Mutations in a minibinder against phosphatidylethanolamine-binding protein

The target is phosphatidylethanolamine-binding protein from Oxyuridae.

Target sequence: MSVAASFEIHRITPEIVPIAPIKLLTVTFDNNVQVFRGNLLSPAVVKNKPTVTWDIDYDSYYTLIMIDPDVPSKANPEFRETLHWLVINIPIDEVSKGDLIADFLPSNPSPKTGLHRYVFLLYKQKRKLSNIQPISFEERKCWHAARFAGQNGLGNPIAGNFYQVLL

Starting binder: QRSFREKLREILNENERQQRIVREALREVRNRAGDDGEDDGDSAEEIKAELKDQAVIIREEFREELEDLMAELQ

Co-folded model of the target and the binder:
């Protein structure tokens, strides 16, 4: 099954991400635990920043976005989406060398809110982005990955992945 | 051939692993409701419904993985 089919079956596309990514993004947490198309992981496993890699184009910059659309819960997503990580101008696949707009916020849903999907989206930039300011904690709420991508000419995500956490 | 059999084994093992995780999550939700009594009943029912939907999704993904693998054989 493709990553795009998984985004559709899990109702991430078209509701949250209008066009699903074609390629699977490699996301690895501590102890070599891999994200894989909606697998259920514990908060302890995903508490530290993961390693993210992808197939690169040497003369391109990339944007990495991580969101939780299920805020406050999947059943009642009144504040969709929470921005968990945003790095722009990433050279090759070296995320640490990109411009940090919002630092990694751990996957730690509020108690008894049910399943949360944590979605990673990778975009290939057409050019280096400028005039994007770091985001405060309060600005992470009601954030919209698709709007950000449209405003910055990012097109559709080229790679993606997601996992789920049950509080 | 042997690559096919390895792929099939991986698909079967991953499906069983995901189904086990859902069953354990359902058990944990039931145990919370028992610990906290009546106030968590309605919330627990919503979370159980989400987990049952997840079980349906896992079965659909498994079927699609098997169909894709069988198509490679043809």
């Amino acid at each position: 099954m493709s990553v795009a089919a998984s985004f559709e079956i899990h109702r991430i596309t078209p509701e949250i991400v209008p066009i699903a990514p074609i390629k699977l993004l490699t996301v690895t947490f501590d102890n070599n635990v891999q994200v894989f198309r909606g697998n259920l992981l514990s908060p302890a496993v995903v508490k530290n920043k993961p390693t993210v890699t992808w197939d690169i184009d040497y003369d391109s910059y990339y944007t990495l976005i991580m969101i939780d659309p299920d805020v406050p819960s999947k059943a009642n997503p009144e504040f969709r989406e929470t921005l968990h990580w945003l790095v722009i101008n990433i050279p090759i696949d070296e995320v640490s060398k990109g411009d940090l707009i919002a630092d990694f916020l751990p996957s730690n849903p509020s108690p008894k809110t049910g399943l949360h999907r944590y979605v990673f989206l990778l975009y290939k930039q057409k050019r280096k982005l400028s005039n994007i300011q770091p985001i405060s904690f309060e600005e992470r709420k009601c954030w919209h990955a698709a709007r950000f991508a449209g405003q910055n000419g990012l097109g559709n995500p080229i790679a993606g992945n997601f996992y789920q956490v049950l509080l | 051939q042997r690559s096919f059999r390895e792929k099939l084994r991986e698909i079967l093992n991953e499906n069983e692993r995901q189904q086990r995780i859902v069953r354990e999550a359902l058990r944990e939700v039931r145990n919370r409701a028992g610990d906290d009594g009546e106030d968590d009943g309605d919330s627990a029912e919503e979370i159980k419904a989400e987990l049952k939907d997840q079980a349906v999704i896992i079965r659909e993904e498994f079927r699609e993985e098997l169909e894709d693998l069988m198509a490679e054989l043809q």

All structures and binding outcomes here are computed predictions, not measurements.

1. Glu50Gln changes a residue in binder helix 2 that rests against target Lys74 and hydrogen-bonds to the Leu115 backbone. Predicted binding outlook: strongly positive, and this variant becomes the parent. Gln50 lies against both target residues without that bond, and the pose shifts so that binder Asp42 hydrogen-bonds to target Ser73 and the Ala75 backbone. Removing an acid beside a lysine offers no obvious electrostatic benefit, so the gain may come from the newly seated loop.

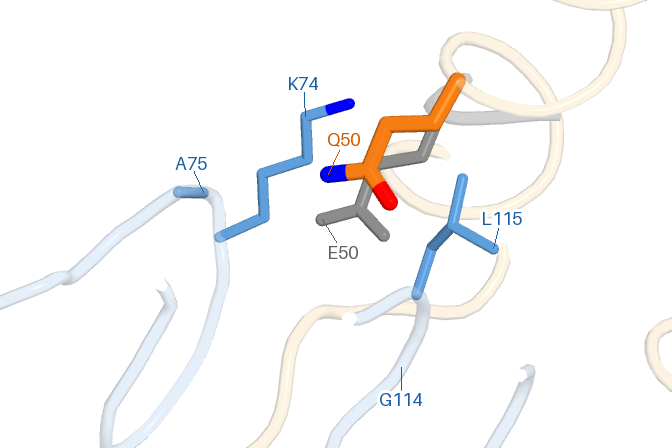
Glu50Gln with target Lys74, Ala75, Gly114 and Leu115; in close-ups the old side chain is gray, the new one orange and target residues blue. Dashes in these pictures mark polar contacts in a single prediction; the text follows the consensus of the predictions, so the two can differ.

2. Gly41Ala adds a methyl group in the binder loop, where glycine grazes target Ser73, Lys112 and Thr113. Once it is introduced, the predicted interaction weakens sharply, and the parent stays. Ala41 finds no lasting contact and the pose shifts, costing binder Asp42 its bonds to target Ser73 and Ala75, and binder Arg32 its bond to target Leu167. Glycine probably allows a loop shape that alanine disfavors.

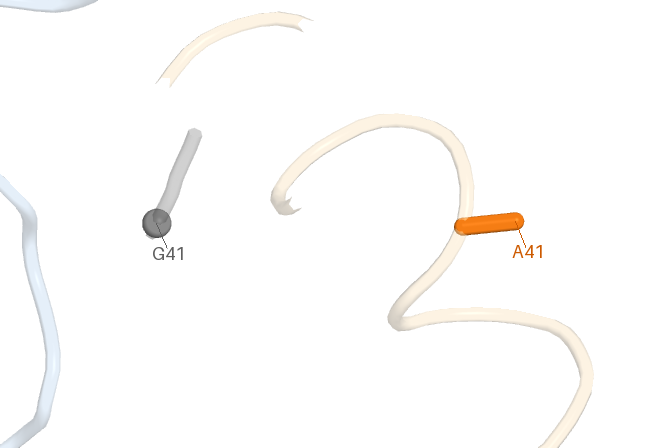
Gly41Ala, with the old binder laid onto the new pose and no target residue near enough to draw.

3. Ile57Met replaces a helix 2 side chain lying against target Ile9 and His10. It yields a binder predicted to grip about as firmly as the parent, and is not kept. Met57 touches the same pair, suggesting that this patch accepts more than one hydrophobic shape.

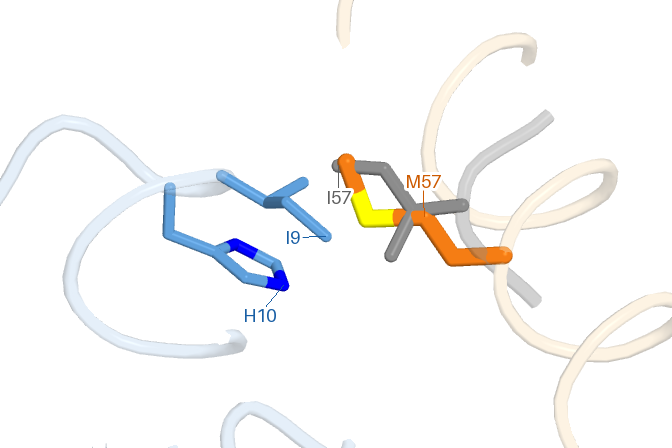
Ile57Met with target Ile9 and His10.

4. Gln18Phe and Glu38Arg come together. Gln18, in helix 1, brushes target Asn39, while Glu38, in the loop, leans on target Pro111 and Lys112. Summary of the prediction: a large setback, so the parent stays. Neither new residue holds a contact, and the binder adopts a different pose. The bulky ring or the charge reversal near the target lysine could contribute; this variant cannot separate them.

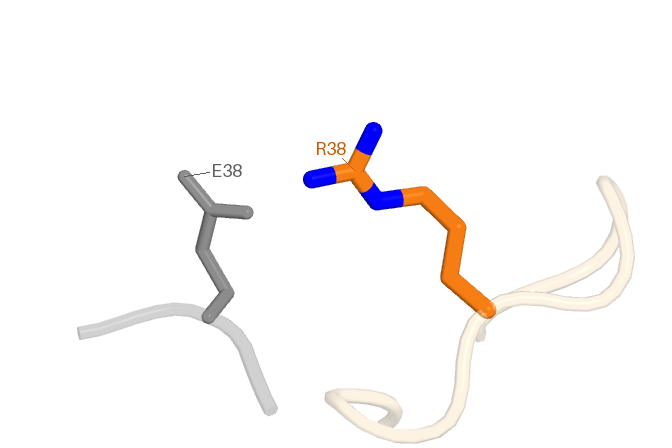
Glu38Arg, with the old binder overlaid on the new pose and no target residue within drawing range.

5. Glu38Arg is now paired with Asp35Ser, at a helix 1 position that skims target Lys112. Predicted binding outlook: likely neutral, and neither is kept. Neither Ser35 nor Arg38 settles against the target. The Glu38 contacts thus appear dispensable here, which casts suspicion on Phe18 in variant 4 without isolating it.

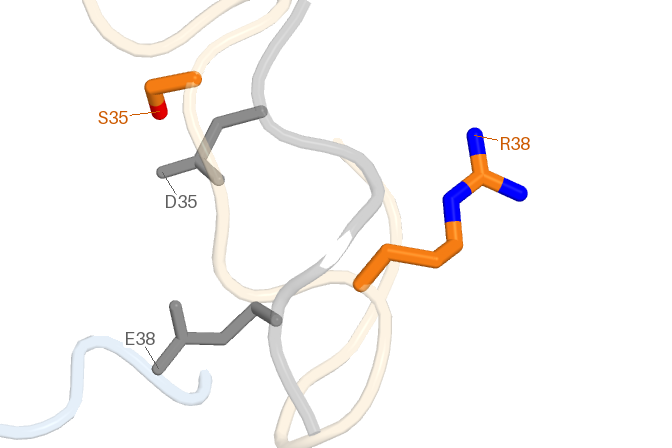
Glu38Arg and Asp35Ser, with the old binder superposed on the new pose and no target residue close enough to show.

6. Asp42Phe accompanies Ile57Leu. Loop residue Asp42 hydrogen-bonds to target Ser73 and the backbones of Lys74, Ala75 and Thr113; Ile57 meets target Ile9 and His10. With both introduced, the modelled interaction weakens greatly, and the parent stays. Leu57 keeps its partners, but Phe42 merely rests on target Lys112 and Thr113 in a shifted pose. The likelier cause is the phenyl ring, which cannot accept hydrogen bonds as the carboxylate does.

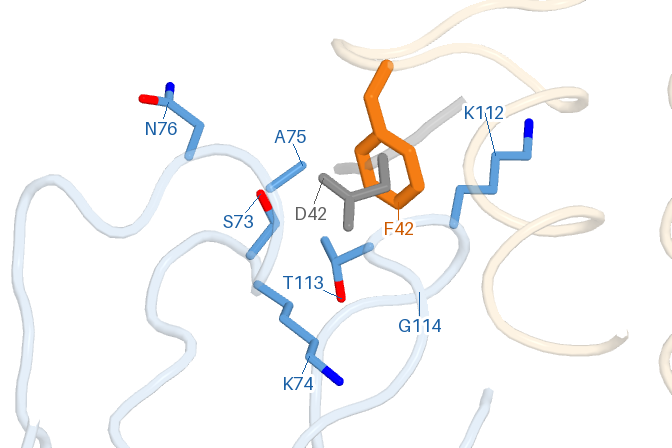
Asp42Phe with target Ser73 to Asn76 and Lys112 to Gly114.

7. Glu38Gly removes the loop side chain touching target Pro111 and Lys112, and Gln50Glu restores the acid beside target Lys74 and Leu115. The pair yields a binder predicted to grip far less firmly than the parent, and is dropped. Gly38 has no stable contact, and Glu50 retains only Lys74. Undoing the mutation from variant 1 plausibly hurts, though glycine may also loosen the loop.

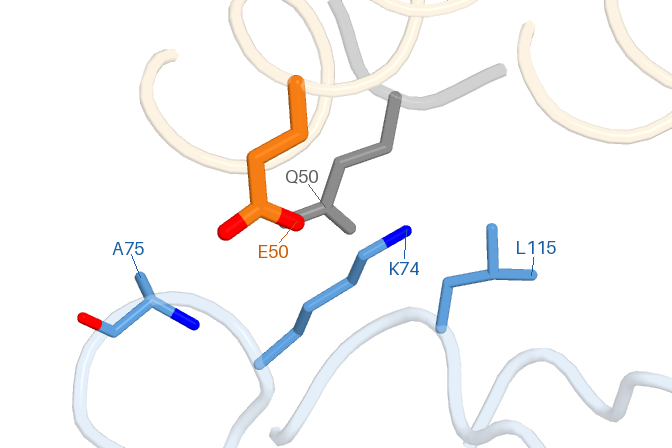
Gln50Glu with target Lys74, Ala75 and Leu115.

8. Glu38Ser and Gln50Ile alter the same positions, the first facing target Pro111 and Lys112, the second Lys74 and Leu115. Computed summary: a large setback, and the parent stays. Ser38 makes no persistent contact. Ile50 keeps both neighbors, yet binder Asp42 loses its bonds to target Ala75 and Thr113. A branched, nonpolar residue at 50 may seat the loop poorly, but the serine's share is unknown.

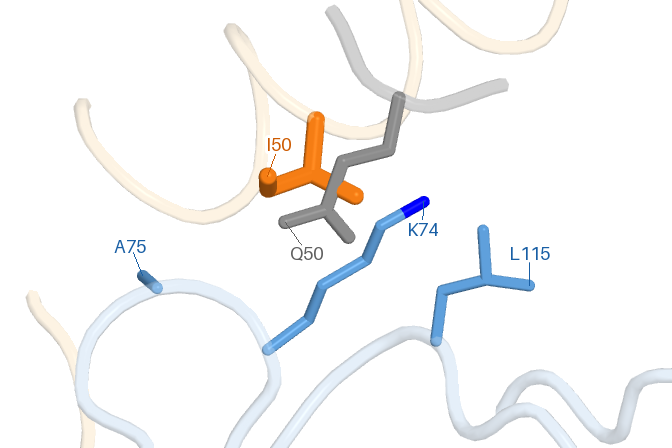
Gln50Ile with target Lys74, Ala75 and Leu115.

9. Gln50Glu, beside target Lys74 and Leu115, is combined with Glu65Asp, which shortens a helix 2 acid salt-bridged to target Arg37. Predicted binding outlook: likely neutral, so the parent stays. Asp65 keeps the bridge and adds a hydrogen bond to the target's Met1 backbone, while Glu50 bonds to that of Leu115. Binder Asp42 again loses target Ala75 and Thr113. The new bonds may compensate, so the cost of Glu50 seems to depend on context.

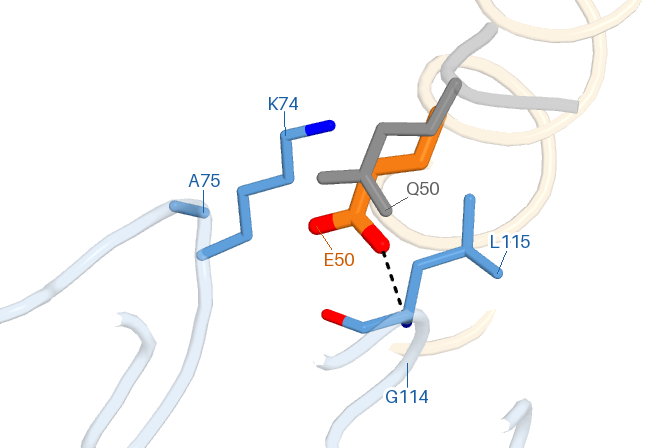
Gln50Glu with target Lys74, Ala75, Gly114 and Leu115.

10. Asp40Glu comes with Glu64Val. In the loop, Asp40 touches target Pro72 and bonds through its backbone to Ser73; in helix 2, Glu64 lies against target Met1. Once both are introduced, the predicted interaction weakens, and neither is kept. Val64 still meets Met1, but Glu40 disengages and binder Asp42 loses target Ala75. The longer acid may unsettle the loop, although valine also suits helices poorly.

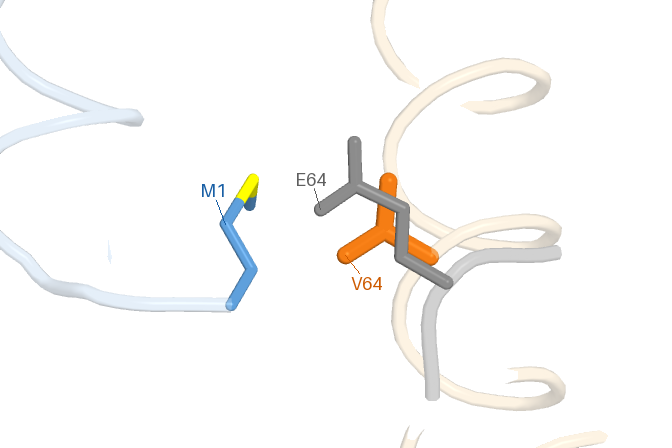
Glu64Val with target Met1.

11. Ala25Leu enlarges a helix 1 residue that scarcely reaches target Leu40 and Leu166, while Ile57Leu reshapes the side chain on target Ile9 and His10. They yield a binder predicted to grip more firmly, which becomes the parent. Leu25 now nestles against both target leucines, and binder Gln18 and Gln54 also close onto Leu40. Leu57 has unchanged partners, so better hydrophobic filling at 25 is a plausible reason, though neither mutation is tested alone.

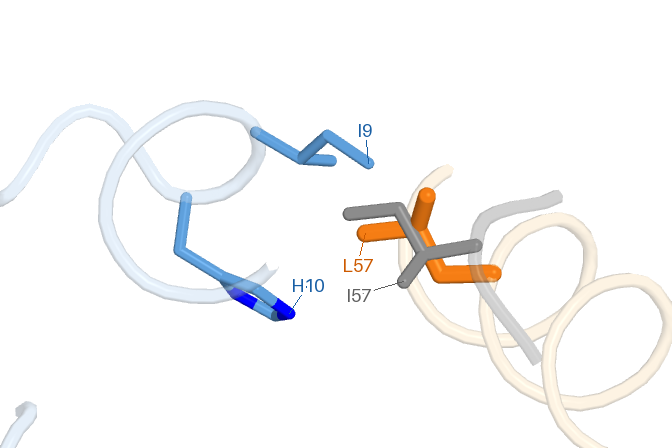
Ile57Leu with target Ile9 and His10.

12. Gln54Tyr replaces a helix 2 amide that touches target Leu40 and hydrogen-bonds to Gln164 and the Gly38 backbone. Summary of the prediction: a large setback, and the parent stays. Tyr54 keeps the Gly38 bond and presses on target His10, Leu40 and Gln164, but loses the Gln164 bond. Binder Gln18 and Arg32 lose contacts too, suggesting that the ring is too bulky to let helix 1 sit closely.

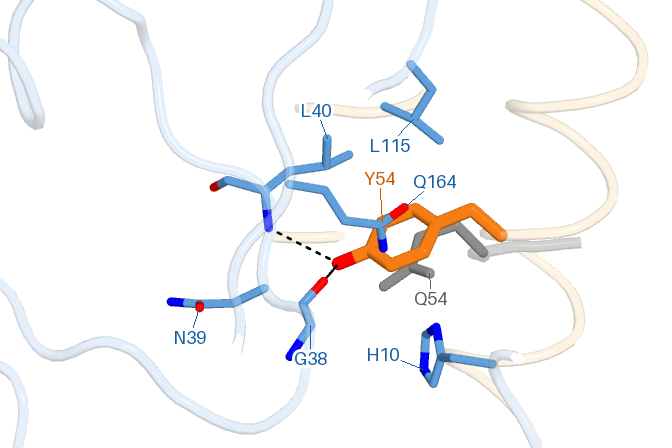
Gln54Tyr with target His10, Gly38, Asn39, Leu40, Leu115 and Gln164.

13. Glu60Ile and Glu61Asp change neighbors in helix 2. Glu60 has no regular target partner, whereas Glu61 touches target Met1 and forms a salt bridge with Arg37. Predicted binding outlook: likely positive, and both enter the parent. Ile60 lightly brushes target Met1 and Ile9. Asp61 preserves the old contacts and, like binder Glu65, gains a hydrogen bond to the Met1 backbone. The shorter acid, the added nonpolar surface or both may help.

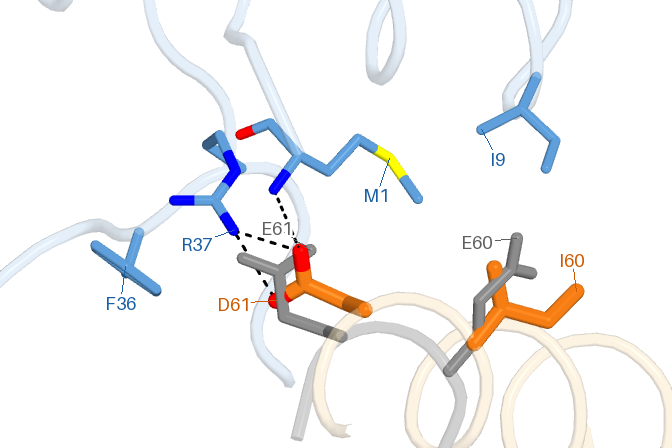
Glu61Asp and Glu60Ile with target Met1, Ile9, Phe36 and Arg37.

14. Ile21Ala trims a helix 1 contact with target Leu40, and Asp61Leu removes the acid engaging target Met1 and Arg37. With both introduced, the modelled interaction persists essentially unaltered, and the parent stays. Ala21 still reaches Leu40, while Leu61 lies against target Phe36 and Arg37. Binder Glu64 picks up a salt bridge to Arg37, perhaps covering for the missing charge.

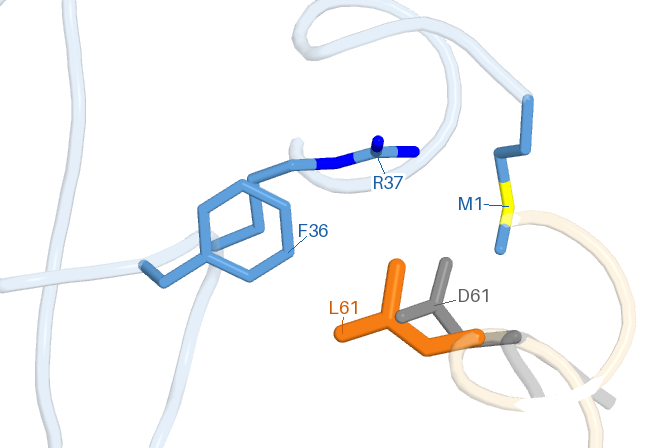
Asp61Leu with target Met1, Phe36 and Arg37.

15. Arg32Met is paired with Asp61Tyr. Arg32, in helix 1, touches target Leu166 and the like-charged Lys112 and hydrogen-bonds to the Leu167 backbone; Asp61 engages target Met1 and Arg37. The result is a binder predicted to grip less firmly than the parent, and it is dropped. Met32 holds no contact. Tyr61 touches Met1 and bonds to the Arg37 backbone, but the salt bridges from binder positions 61 and 65 disappear. Losses at either site could explain the decline.

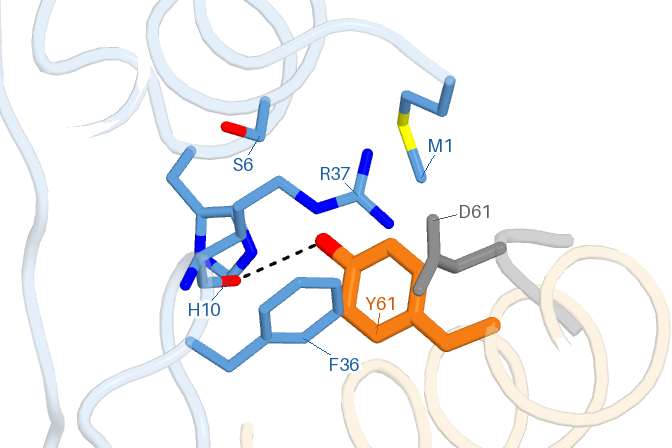
Asp61Tyr with target Met1, Ser6, His10, Phe36 and Arg37.

16. Arg32Lys and Asp42Ala change the helix 1 residue bonded to target Leu167 and the loop residue bonded to target Ser73, Ala75 and Thr113. Computed summary: a setback, and the parent stays. Lys32 remains near the positive charge of target Lys112 without arginine's favorable contacts, and Ala42 only touches Thr113. Lost hydrogen bonds probably matter, though the two mutations cannot be weighed separately.

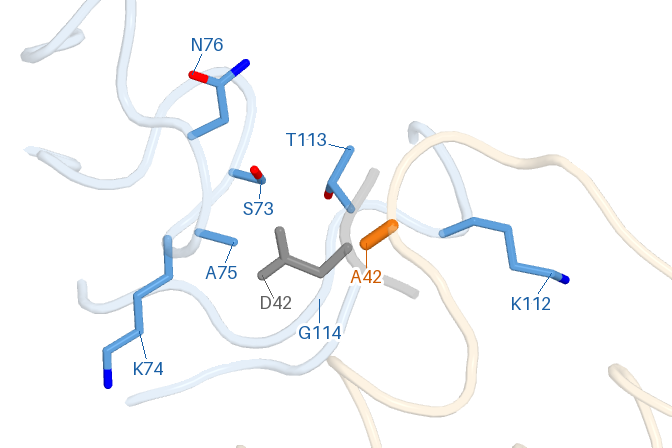
Asp42Ala with target Ser73 to Asn76 and Lys112 to Gly114.

17. Gln54Tyr and Asp61Leu replace the amide bonded to target Gly38 and Gln164 and the acid bonded to target Met1 and Arg37. Once they are introduced, the predicted interaction weakens greatly, and the parent stays. The binder cannot be placed reliably, so contacts offer no explanation. Variants 12 and 14 make the tyrosine the likelier cause.

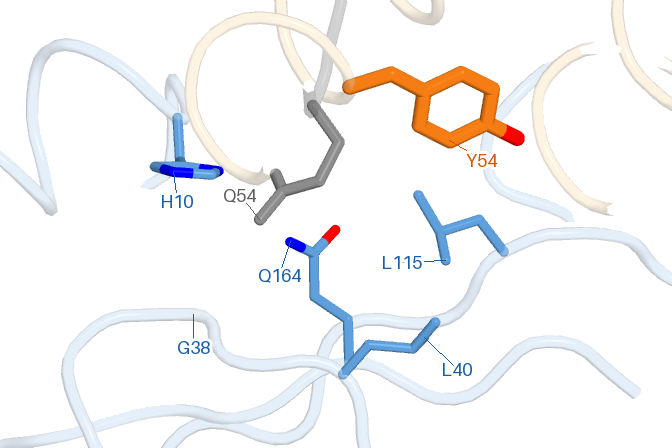
Gln54Tyr with target His10, Gly38, Leu40, Leu115 and Gln164.

The best design is variant 13, carrying Ala25Leu, Glu50Gln, Ile57Leu, Glu60Ile and Glu61Asp. It is predicted to bind far better than the starting binder, with a confidently modelled interface.

Final binder: QRSFREKLREILNENERQQRIVRELLREVRNRAGDDGEDDGDSAEEIKAQLKDQAVLIRIDFREELEDLMAELQ

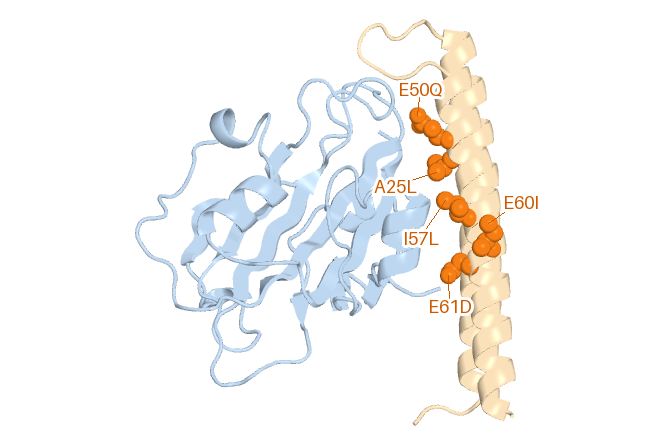
The final complex, with the target pale blue, the binder pale orange and side chains that differ from the start as orange spheres.

The predictions favor hydrophobic contacts interspersed with well-placed polar groups. On binder helix 1, Leu25 covers target Leu40 and Leu166, with Gln18 and Ile21 also on Leu40, and Arg32 bonds to the target's Leu167 backbone. In the binder loop, they favor glycine at 41 and aspartate at 42, which bonds to target Ser73, Ala75 and Thr113.

On binder helix 2, they favor glutamine at 50 beside target Lys74, glutamine at 54 between target Gly38 and Gln164, and a hydrophobic residue at 57 over target Ile9 and His10. Acids among binder positions 61, 64 and 65 serve target Met1 and Arg37, with Asp61 favored in combination with Ile60.

The clearest things to avoid are tyrosine at binder position 54 and alanine at 41. On the less certain evidence of paired mutations, the predictions also disfavor phenylalanine at 18, isoleucine at 50, replacing binder Arg32 or Asp42, and leaving target Arg37 without an acidic partner.